# Fitting a nanobody to a bacterial multi-ubiquitin domain protein

A proline on a strand of the target offers its rigid, nonpolar ring to all three binding loops of a nanobody. That target is a bacterial multi-ubiquitin domain-containing protein. Every structure and binding outcome described here is computed rather than measured.

Target sequence: MSNEHAKNGNDFTPIIIDNKPYKAPKSPMTGSELRALAVPPIASDYELWLEMPGDDDDKIADNQAVELKPGMHFYSVLGQINPGASDGTL

Starting nanobody: QVQLQESGGGLVQAGGSLRLSCAVSGSFSSIAMSGWYRQAPGKQREFVASIFDDGDTSYRDSVKGRFTISRDNAKNTVYLQMNSLKPEDTAVYYCNALPKLSDDSLPMDLYWGQGTQVTVSS

The predicted pose of the binder on its target:
């Protein structure tokens, strides 16, 4: 068993949620897992979004698996009242 | 108001070494996380290395064992030591930082430098 991982850093994916950095312990992670990783955890009345430079941002559903890449920037936004229409998570 | 300035790029032969510096200046108390990214022509910007305020680091697999990220808190400077350089490492290298105004972990926006060119010749 090689010890190179301890010298060259830890096995996590560095991500940003609400301008705070986090060490994601696995990939992929679901929206629910990302909400729980945040401190404090992101409450259910907030939407979770992934910033997409040069493109429309993606809303992340609770059960949606996200393949994490280092430097991904997530943010939360207080949700709006929805009259039963999808928020783009079909 | 935070500014990042990279330095230390240049032309180097394969197998050589370079040390990049990223000086962080402005109004902040500490840096919660900083990192290095790179972008080759016609390609997307890709992660190279990151360092957290507790000293934990993470690296792109292709640079593990060759590159080392570190910081000097007295100088508010983040370093990338690049050893055993390969032509595939040729890119513009950008640093970024996520500064904090206080120990309460209320981070500011993510800031980026303007980039420094690294060219590795075979």
């Amino acid at each position: 068993m090689s010890n190179e991982h301890a010298k060259n850093g830890n096995d996590f994916t560095p991500i940003i949620i609400d301008n705070k950095p986090y060490k994601a312990p696995k990939s992929p992670m679901t929206g629910s897992e990302l909400r729980a990783l945040a401190v404090p955890p992101i409450a259910s009345d907030y939407e979770l979004w992934l910033e997409m430079p040069g493109d429309d941002d993606d809303k992340i559903a609770d059960n949606q698996a996200v393949e994490l890449k280092p430097g991904m920037h997530f943010y939360s936004v207080l949700g709006q009242i929805n009259p039963g229409a999808s928020d783009g998570t079909l | 108001q935070v500014q990042l300035q990279e330095s230390g790029g240049g032309l180097v032969q394969a197998g050589g070494s370079l040390r990049l510096s990223c000086a962080v200046s402005g109004s902040f108390s500490s840096i919660a996380m900083s990192g290095w990214y790179r972008q080759a022509p016609g390609k997307q910007r890709e992660f190279v290395a990151s360092i957290f305020d507790d000293g934990d680091t993470s690296y792109r697999d292709s640079v593990k064992g060759r590159f080392t990220i570190s910081r000097d808190n007295a100088k508010n400077t983040v370093y990338l030591q690049m050893n055993s350089l390969k032509p595939e490492d040729t890119a513009v290298y950008y640093c970024n930082a996520l500064p904090k105004l206080s120990d309460d972990s209320l981070p500011m926006d993510l800031y980026w430098g303007q980039g420094t060119q690294v060219t590795v010749s075979s």

Numbering runs sequentially along each chain, without an antibody scheme. The proline is target P21, and nearby lie target F12, P14, I16 and K23. At the start, binder F52 in the CDR2 loop lies against target F12, P14, P21, Y22 and K23, while binder D54 and D56 form salt bridges with that lysine.

Each candidate makes substitutions in the reference, the best binder so far.

## Candidate 1

With S to L at position 50, F to D at 52, D to L at 56 and Y to Q at 59, is the binder worse than the starting reference?

Prediction: Yes, far worse. No reliable pose emerges. These CDR2 substitutions remove both the ring covering the target's prolines and an acid paired with target K23, and either loss could matter.

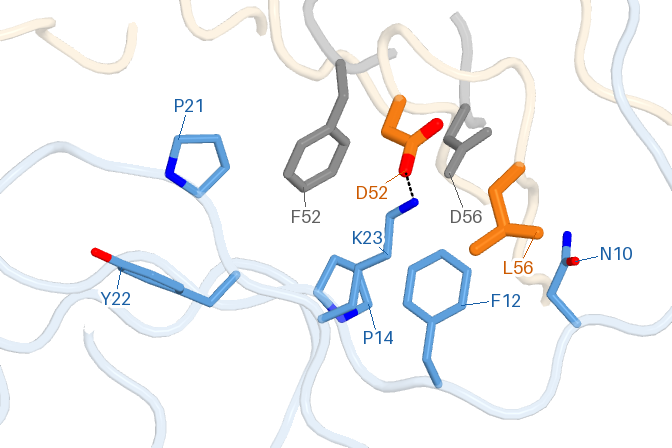
F to D at 52 and D to L at 56 near target F12, P14, P21 and K23, with old side chains gray, new ones orange and target residues blue. Only one of the repeated predictions is pictured each time, with dashes for its possible hydrogen bonds; some don't hold up in repeat predictions, and the text doesn't count them.

## Candidate 2

Could T to L at position 57 give the binder a tighter hold?

Prediction: No, a looser one. T57 in CDR2 only grazes target N8, G9, N10 and F12, and the variant cannot be placed with confidence. Such light contacts do not explain the loss.

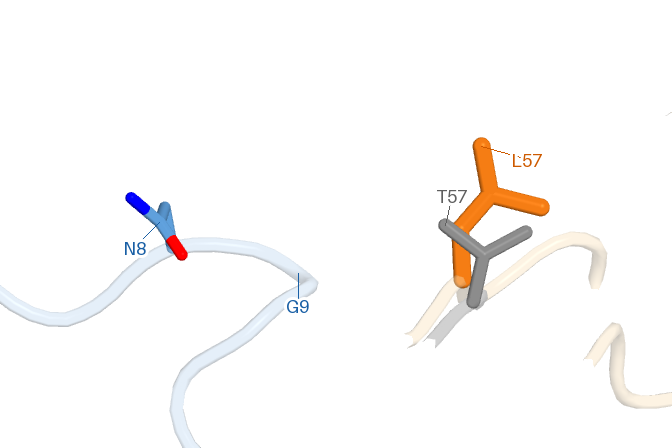
T to L at 57 beside target N8 and G9.

## Candidate 3

Do S to T at position 58, L to V at 98 and M to Y at 108 hurt or help binding?

Prediction: They help. In CDR3, M108 only brushes target N19, whereas Y108 rests against N19, K20 and P21. Binder V98 keeps target P21 but gives up N19. In CDR2, T58 keeps target P14 but loses the packing and backbone hydrogen bond with F12.

The tyrosine's broad ring may supply the gain, though no substitution is tested alone. All three enter the reference.

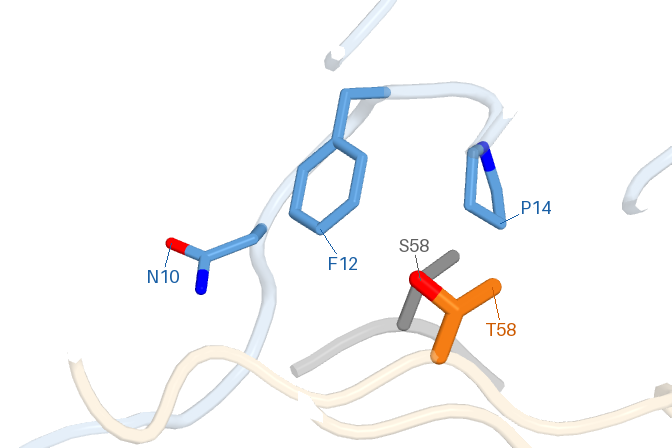
S to T at 58 near target N10, F12 and P14.

## Candidate 4

Relative to the new reference, do F to Y at position 52, T to V at 57 and Y to R at 108 make a tighter or a looser binder?

Prediction: Much looser. The pose is uncertain. A hydroxyl joins the binder ring facing the target's prolines, and a flexible cation replaces the ring beside target K20, where like charges might repel.

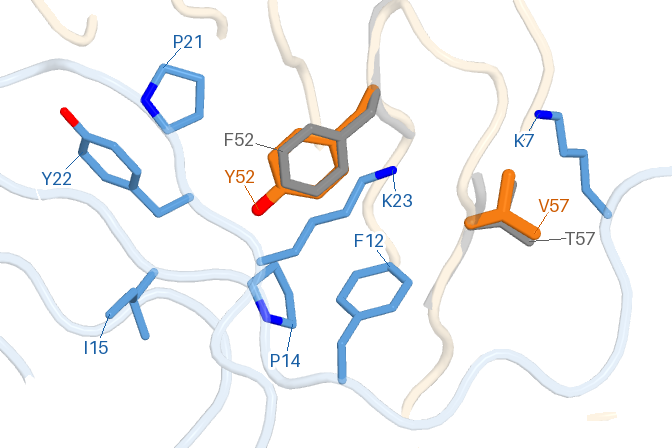
F to Y at 52 and T to V at 57, overlaid on the reference pose near target F12, P14 and P21.

## Candidate 5

Is a variant with F to A at position 52, D to F at 56 and T to S at 58 worse at binding than the reference?

Prediction: Yes, much worse. No dependable complex results. Alanine is too small to cover the surface under binder F52, and phenylalanine at 56 cannot form a salt bridge with target K23, so both are plausible causes.

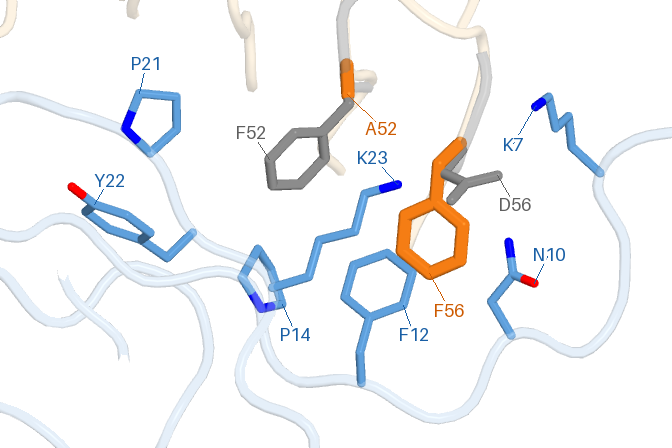
F to A at 52 and D to F at 56, overlaid on the reference pose near target F12, P21 and K23.

## Candidate 6

Suppose the binder takes D to E at position 56. What happens to binding?

Prediction: It probably weakens greatly. Binder E56 retains the salt bridge to target K23 and the contact with F12, but no longer packs against the lysine. Since glutamate has the same charge and one more methylene, the result suggests that length matters here.

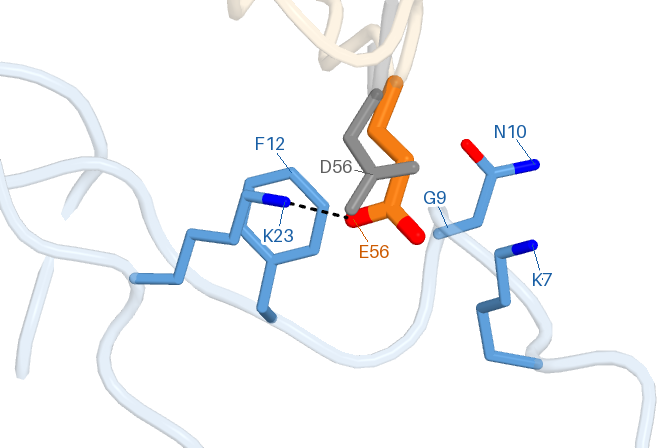
D to E at 56 beside target F12 and K23.

## Candidate 7

Do S to I at position 50, G to F at 55, D to S at 56 and Y to F at 108 leave the binder worse than the reference?

Prediction: Yes, by a wide margin. Its placement is unresolved. Serine removes a charge paired with target K23, and two small CDR2 residues with little target contact become bulky, possibly crowding the loop.

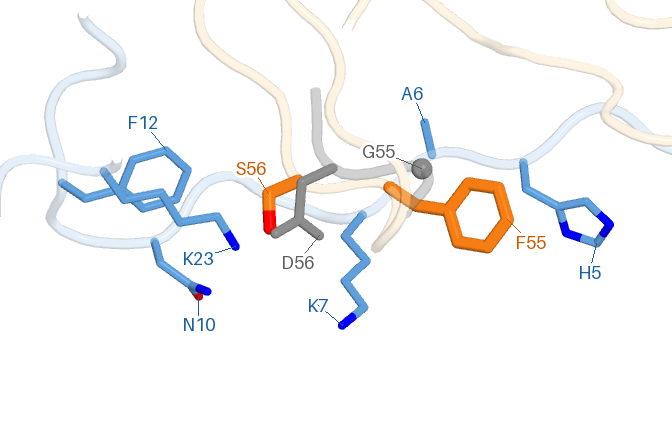
D to S at 56 and G to F at 55 near target N10, F12 and K23.

## Candidate 8

Could F to W at position 52, Y to S at 108, D to N at 109 and L to P at 110 tighten the hold?

Prediction: No, it loosens greatly. With no trustworthy pose, the reasons are tentative. Tryptophan may overfill the space of binder F52, serine loses the ring against target N19, K20 and P21, and proline restricts the CDR3 backbone.

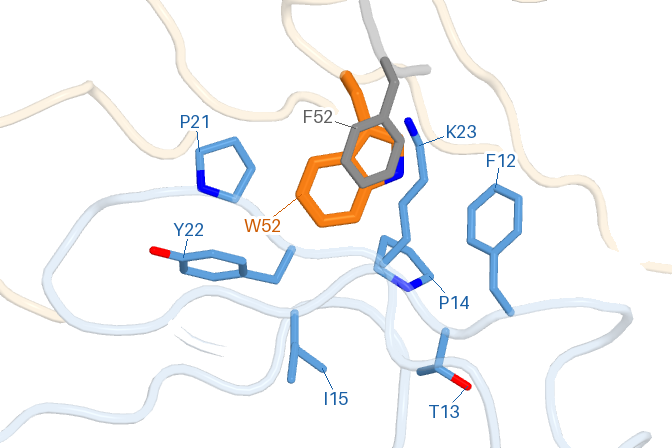
F to W at 52 among target F12, P14, P21, Y22 and K23.

## Candidate 9

Do A to E at position 32, V to N at 98 and D to E at 103 hurt or help binding?

Prediction: They hurt. Yet E32 in CDR1 presses on target P21, which alanine only skims, and binder N98 keeps P21 while adding a hydrogen bond to the target's N19 backbone. Binder position 103 makes no lasting contact either way. Stripping water from polar groups beside a proline may cost more than the new contacts repay.

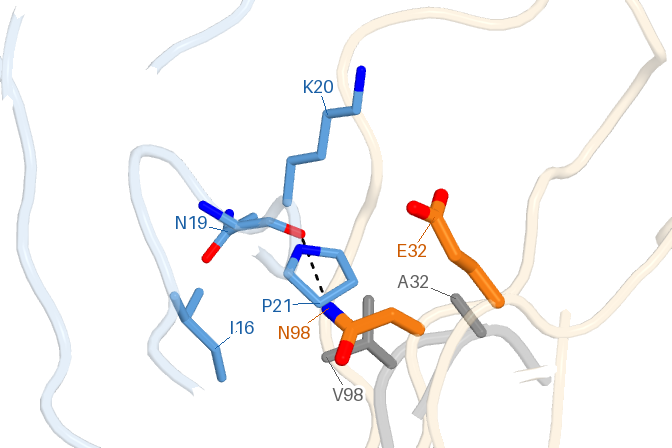
V to N at 98 and A to E at 32 near target I16, N19 and P21.

## Candidate 10

Is the binder tighter or looser than the reference with S to K at position 50, F to K at 52, Y to W at 108 and D to R at 109?

Prediction: Far looser. No clear pose is found. The binder loses its F52 ring and gains three cations near a site bearing target K20 and K23, probably a poor electrostatic match.

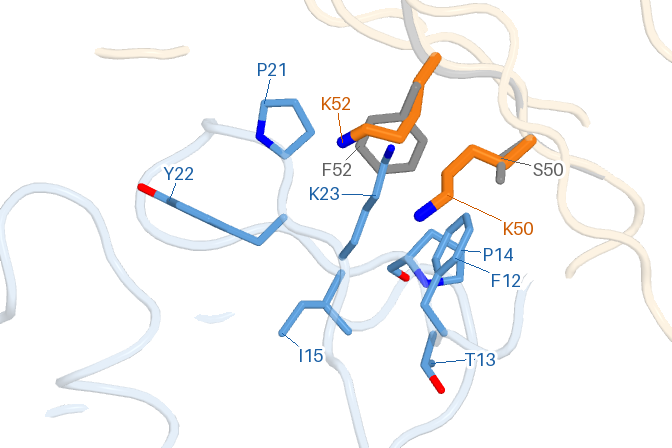
F to K at 52 and S to K at 50, overlaid on the reference pose near target P14, P21 and K23.

## Candidate 11

Is binding worse after T to S at position 58, S to T at 105 and D to E at 109?

Prediction: Yes, worse. Binder 58 still meets target P14, 105 has no stable contact, and 109 still grazes target N19. These similar contacts leave the decline unexplained.

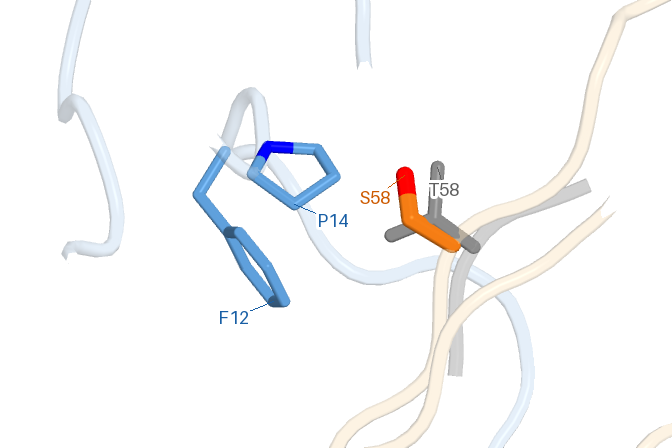
T to S at 58 beside target F12 and P14.

## Candidate 12

Suppose G to Y at position 55, Y to T at 108 and D to A at 109 arrive together. What happens to binding?

Prediction: It likely weakens sharply. The complex has no convincing arrangement. Threonine probably cannot span target N19, K20 and P21 as binder Y108 does, and replacing the flexible glycine may strain CDR2.

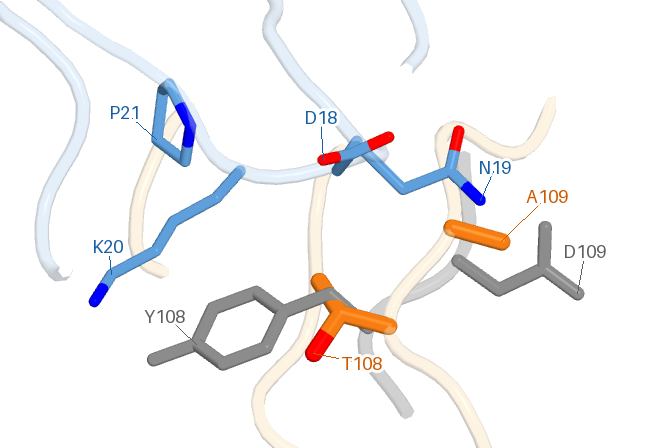
Y to T at 108 and D to A at 109, overlaid on the reference pose near target N19, K20 and P21.

## Candidate 13

Is a variant with F to W at position 52, G to R at 55, T to S at 57 and D to L at 109 worse than the reference?

Prediction: Yes, far worse. Its pose is unreliable. Of the binder residues replaced, only F52 has substantial target contact, making the larger ring a suspect, although losing the glycine could also distort the loop.

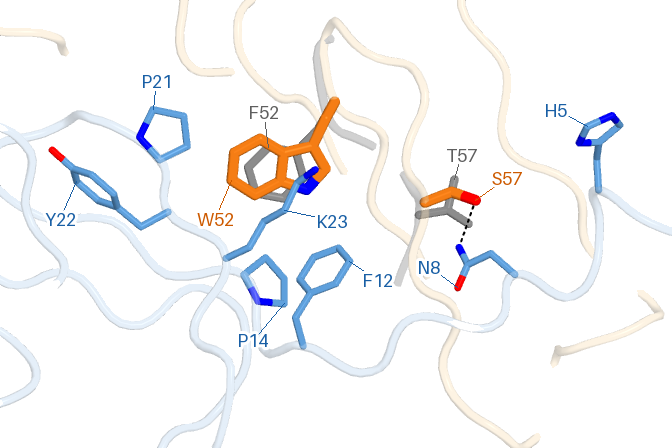
F to W at 52 and T to S at 57 near target F12, P14, P21 and K23.

## Candidate 14

Could T to F at position 58 strengthen the binder's grip?

Prediction: No, the grip loosens. Binder T58 meets target P14, while F58 also reaches target F12 and P70. The added contacts do not explain the loss, though a large ring might disturb the fit of its neighbours.

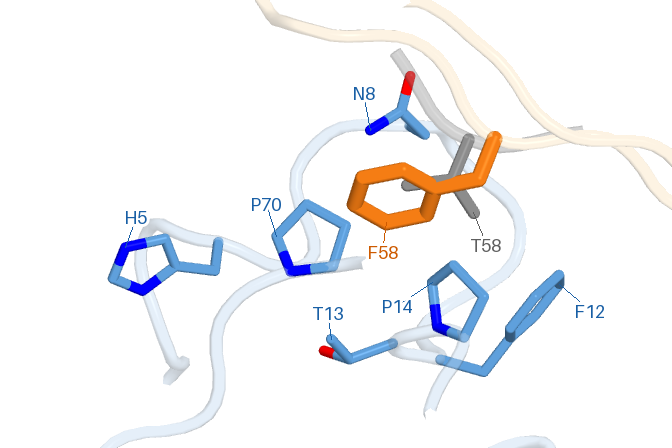
T to F at 58 near target F12, P14 and P70.

## Candidate 15

Does D to A at position 109, on its own, hurt or help binding?

Prediction: It helps. Both CDR3 side chains merely brush target N19, so contacts offer no explanation. Perhaps an acid without a charged partner is a burden here.

A109 joins the reference. This also suggests that the loss in candidate 12 comes from position 55, position 108 or both.

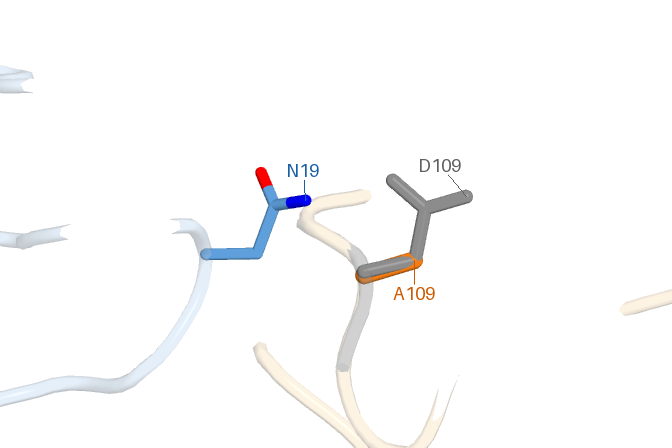
D to A at 109 beside target N19.

## Candidate 16

Against this reference, do S to L at position 50, D to G at 56, Y to W at 59 and L to Y at 106 give tighter or looser binding?

Prediction: Much looser. The binder finds no settled position. Glycine removes the side chain that meets target F12 and K23, and leucine may be too large where binder S50 sits against target P14.

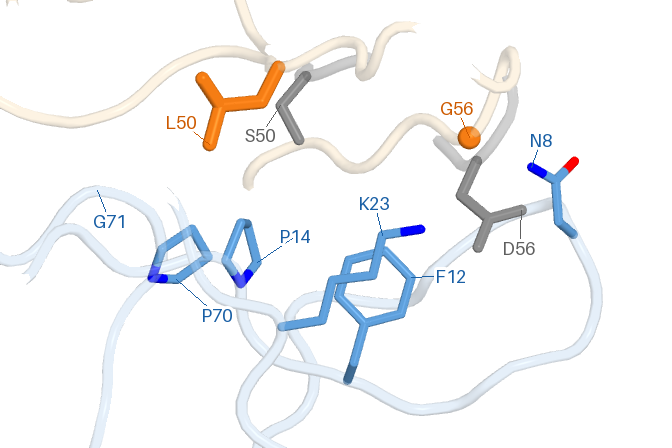
D to G at 56 and S to L at 50 near target F12, P14 and K23.

## Candidate 17

Is binding worse with M to L at position 33, T to A at 58 and A to E at 109?

Prediction: Yes, much worse. L33 in CDR1 keeps target I16 and P21, binder A58 keeps target P14, and binder E109 still skims target N19. Target P21 gains packing from binder Y108 and loses it from V98. These shifts hardly explain so large a drop, but the restored acid or the smaller residue at 58 may contribute.

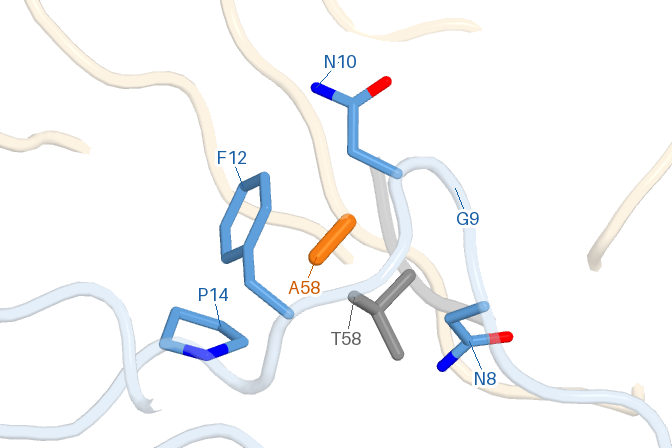
T to A at 58 near target F12 and P14.

## Candidate 18

Suppose the binder takes M to K at position 33, F to Y at 52, D to R at 54 and L to W at 106. How does binding respond?

Prediction: It probably falls steeply. No pose is credible. Lysine brings charge to a position facing nonpolar target I16 and P21, while arginine turns a partner of target K23 into a likely source of repulsion.

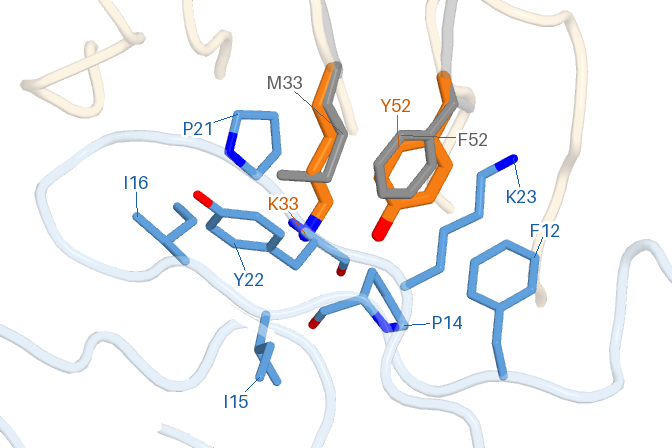
F to Y at 52 and M to K at 33, overlaid on the reference pose near target P14, I16 and P21.

## Candidate 19

Is a variant with M to L at position 33, L to D at 106, P to L at 107 and L to T at 110 worse than the reference?

Prediction: No, it is better. In CDR3, L106 only grazes target N19, whereas D106 lies against target K20 and forms a salt bridge with it. Binder L33 keeps target P21 and exchanges I16 for P14. Binder 110 releases target I16, and 107 still has no steady contact. Elsewhere, binder Y108 gains target P21 and framework F47 loses target P14.

The new salt bridge is a plausible cause, but it is not tested alone. All four substitutions are kept.

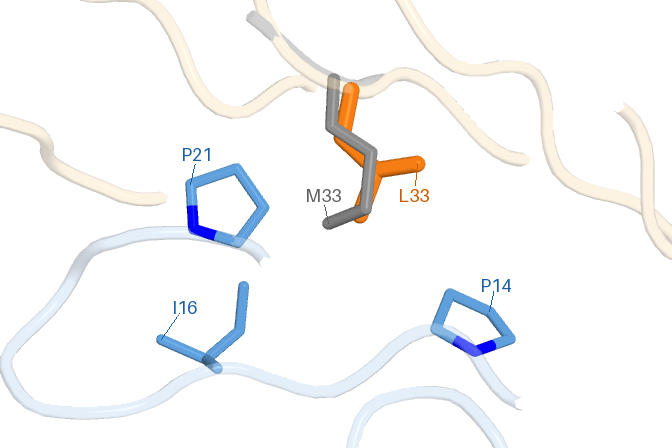
M to L at 33 near target P14, I16 and P21.

## What this target wants

Candidate 19 is the best design overall, with a confidently modelled interface and far better predicted binding than the start. It combines the substitutions of candidates 3, 15 and 19.

Final nanobody: QVQLQESGGGLVQAGGSLRLSCAVSGSFSSIALSGWYRQAPGKQREFVASIFDDGDTTYRDSVKGRFTISRDNAKNTVYLQMNSLKPEDTAVYYCNAVPKLSDDSDLYATYWGQGTQVTVSS

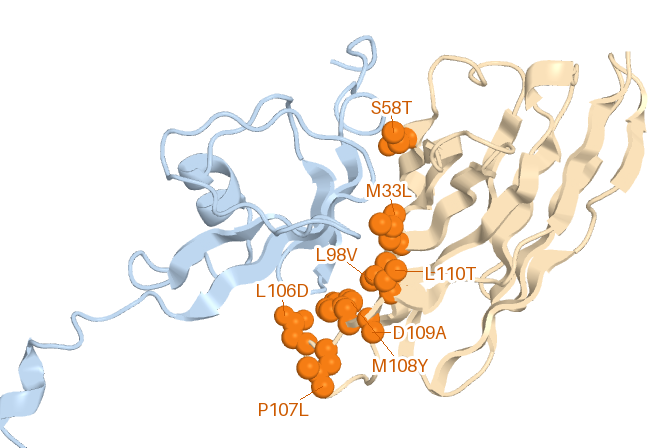
The final complex, with the target pale blue, the binder pale orange and side chains that differ from the start as orange spheres.

The predictions favor largely nonpolar cover for the target's prolines. Binder F52 spans target P14 and P21, supported by A32, L33 and V98, while binder Y108 covers target N19 to P21 and framework F47 meets target P70. A compact threonine suits binder position 58, where it touches target P14 and, in the final model, hydrogen bonds to the F12 backbone.

Around that core, they favor short acids facing the target's lysines: binder D54 and D56 for K23, and binder D106 for K20. At binder position 109, which has no such partner, alanine fares better than aspartate.

Single substitutions argue against glutamate at 56, leucine at 57 and phenylalanine at 58. Every candidate that replaces binder S50, F52, G55 or Y108, or adds lysine or arginine, is also predicted to bind far worse. Those changes look best avoided too, although each comes with others and its own cost remains uncertain.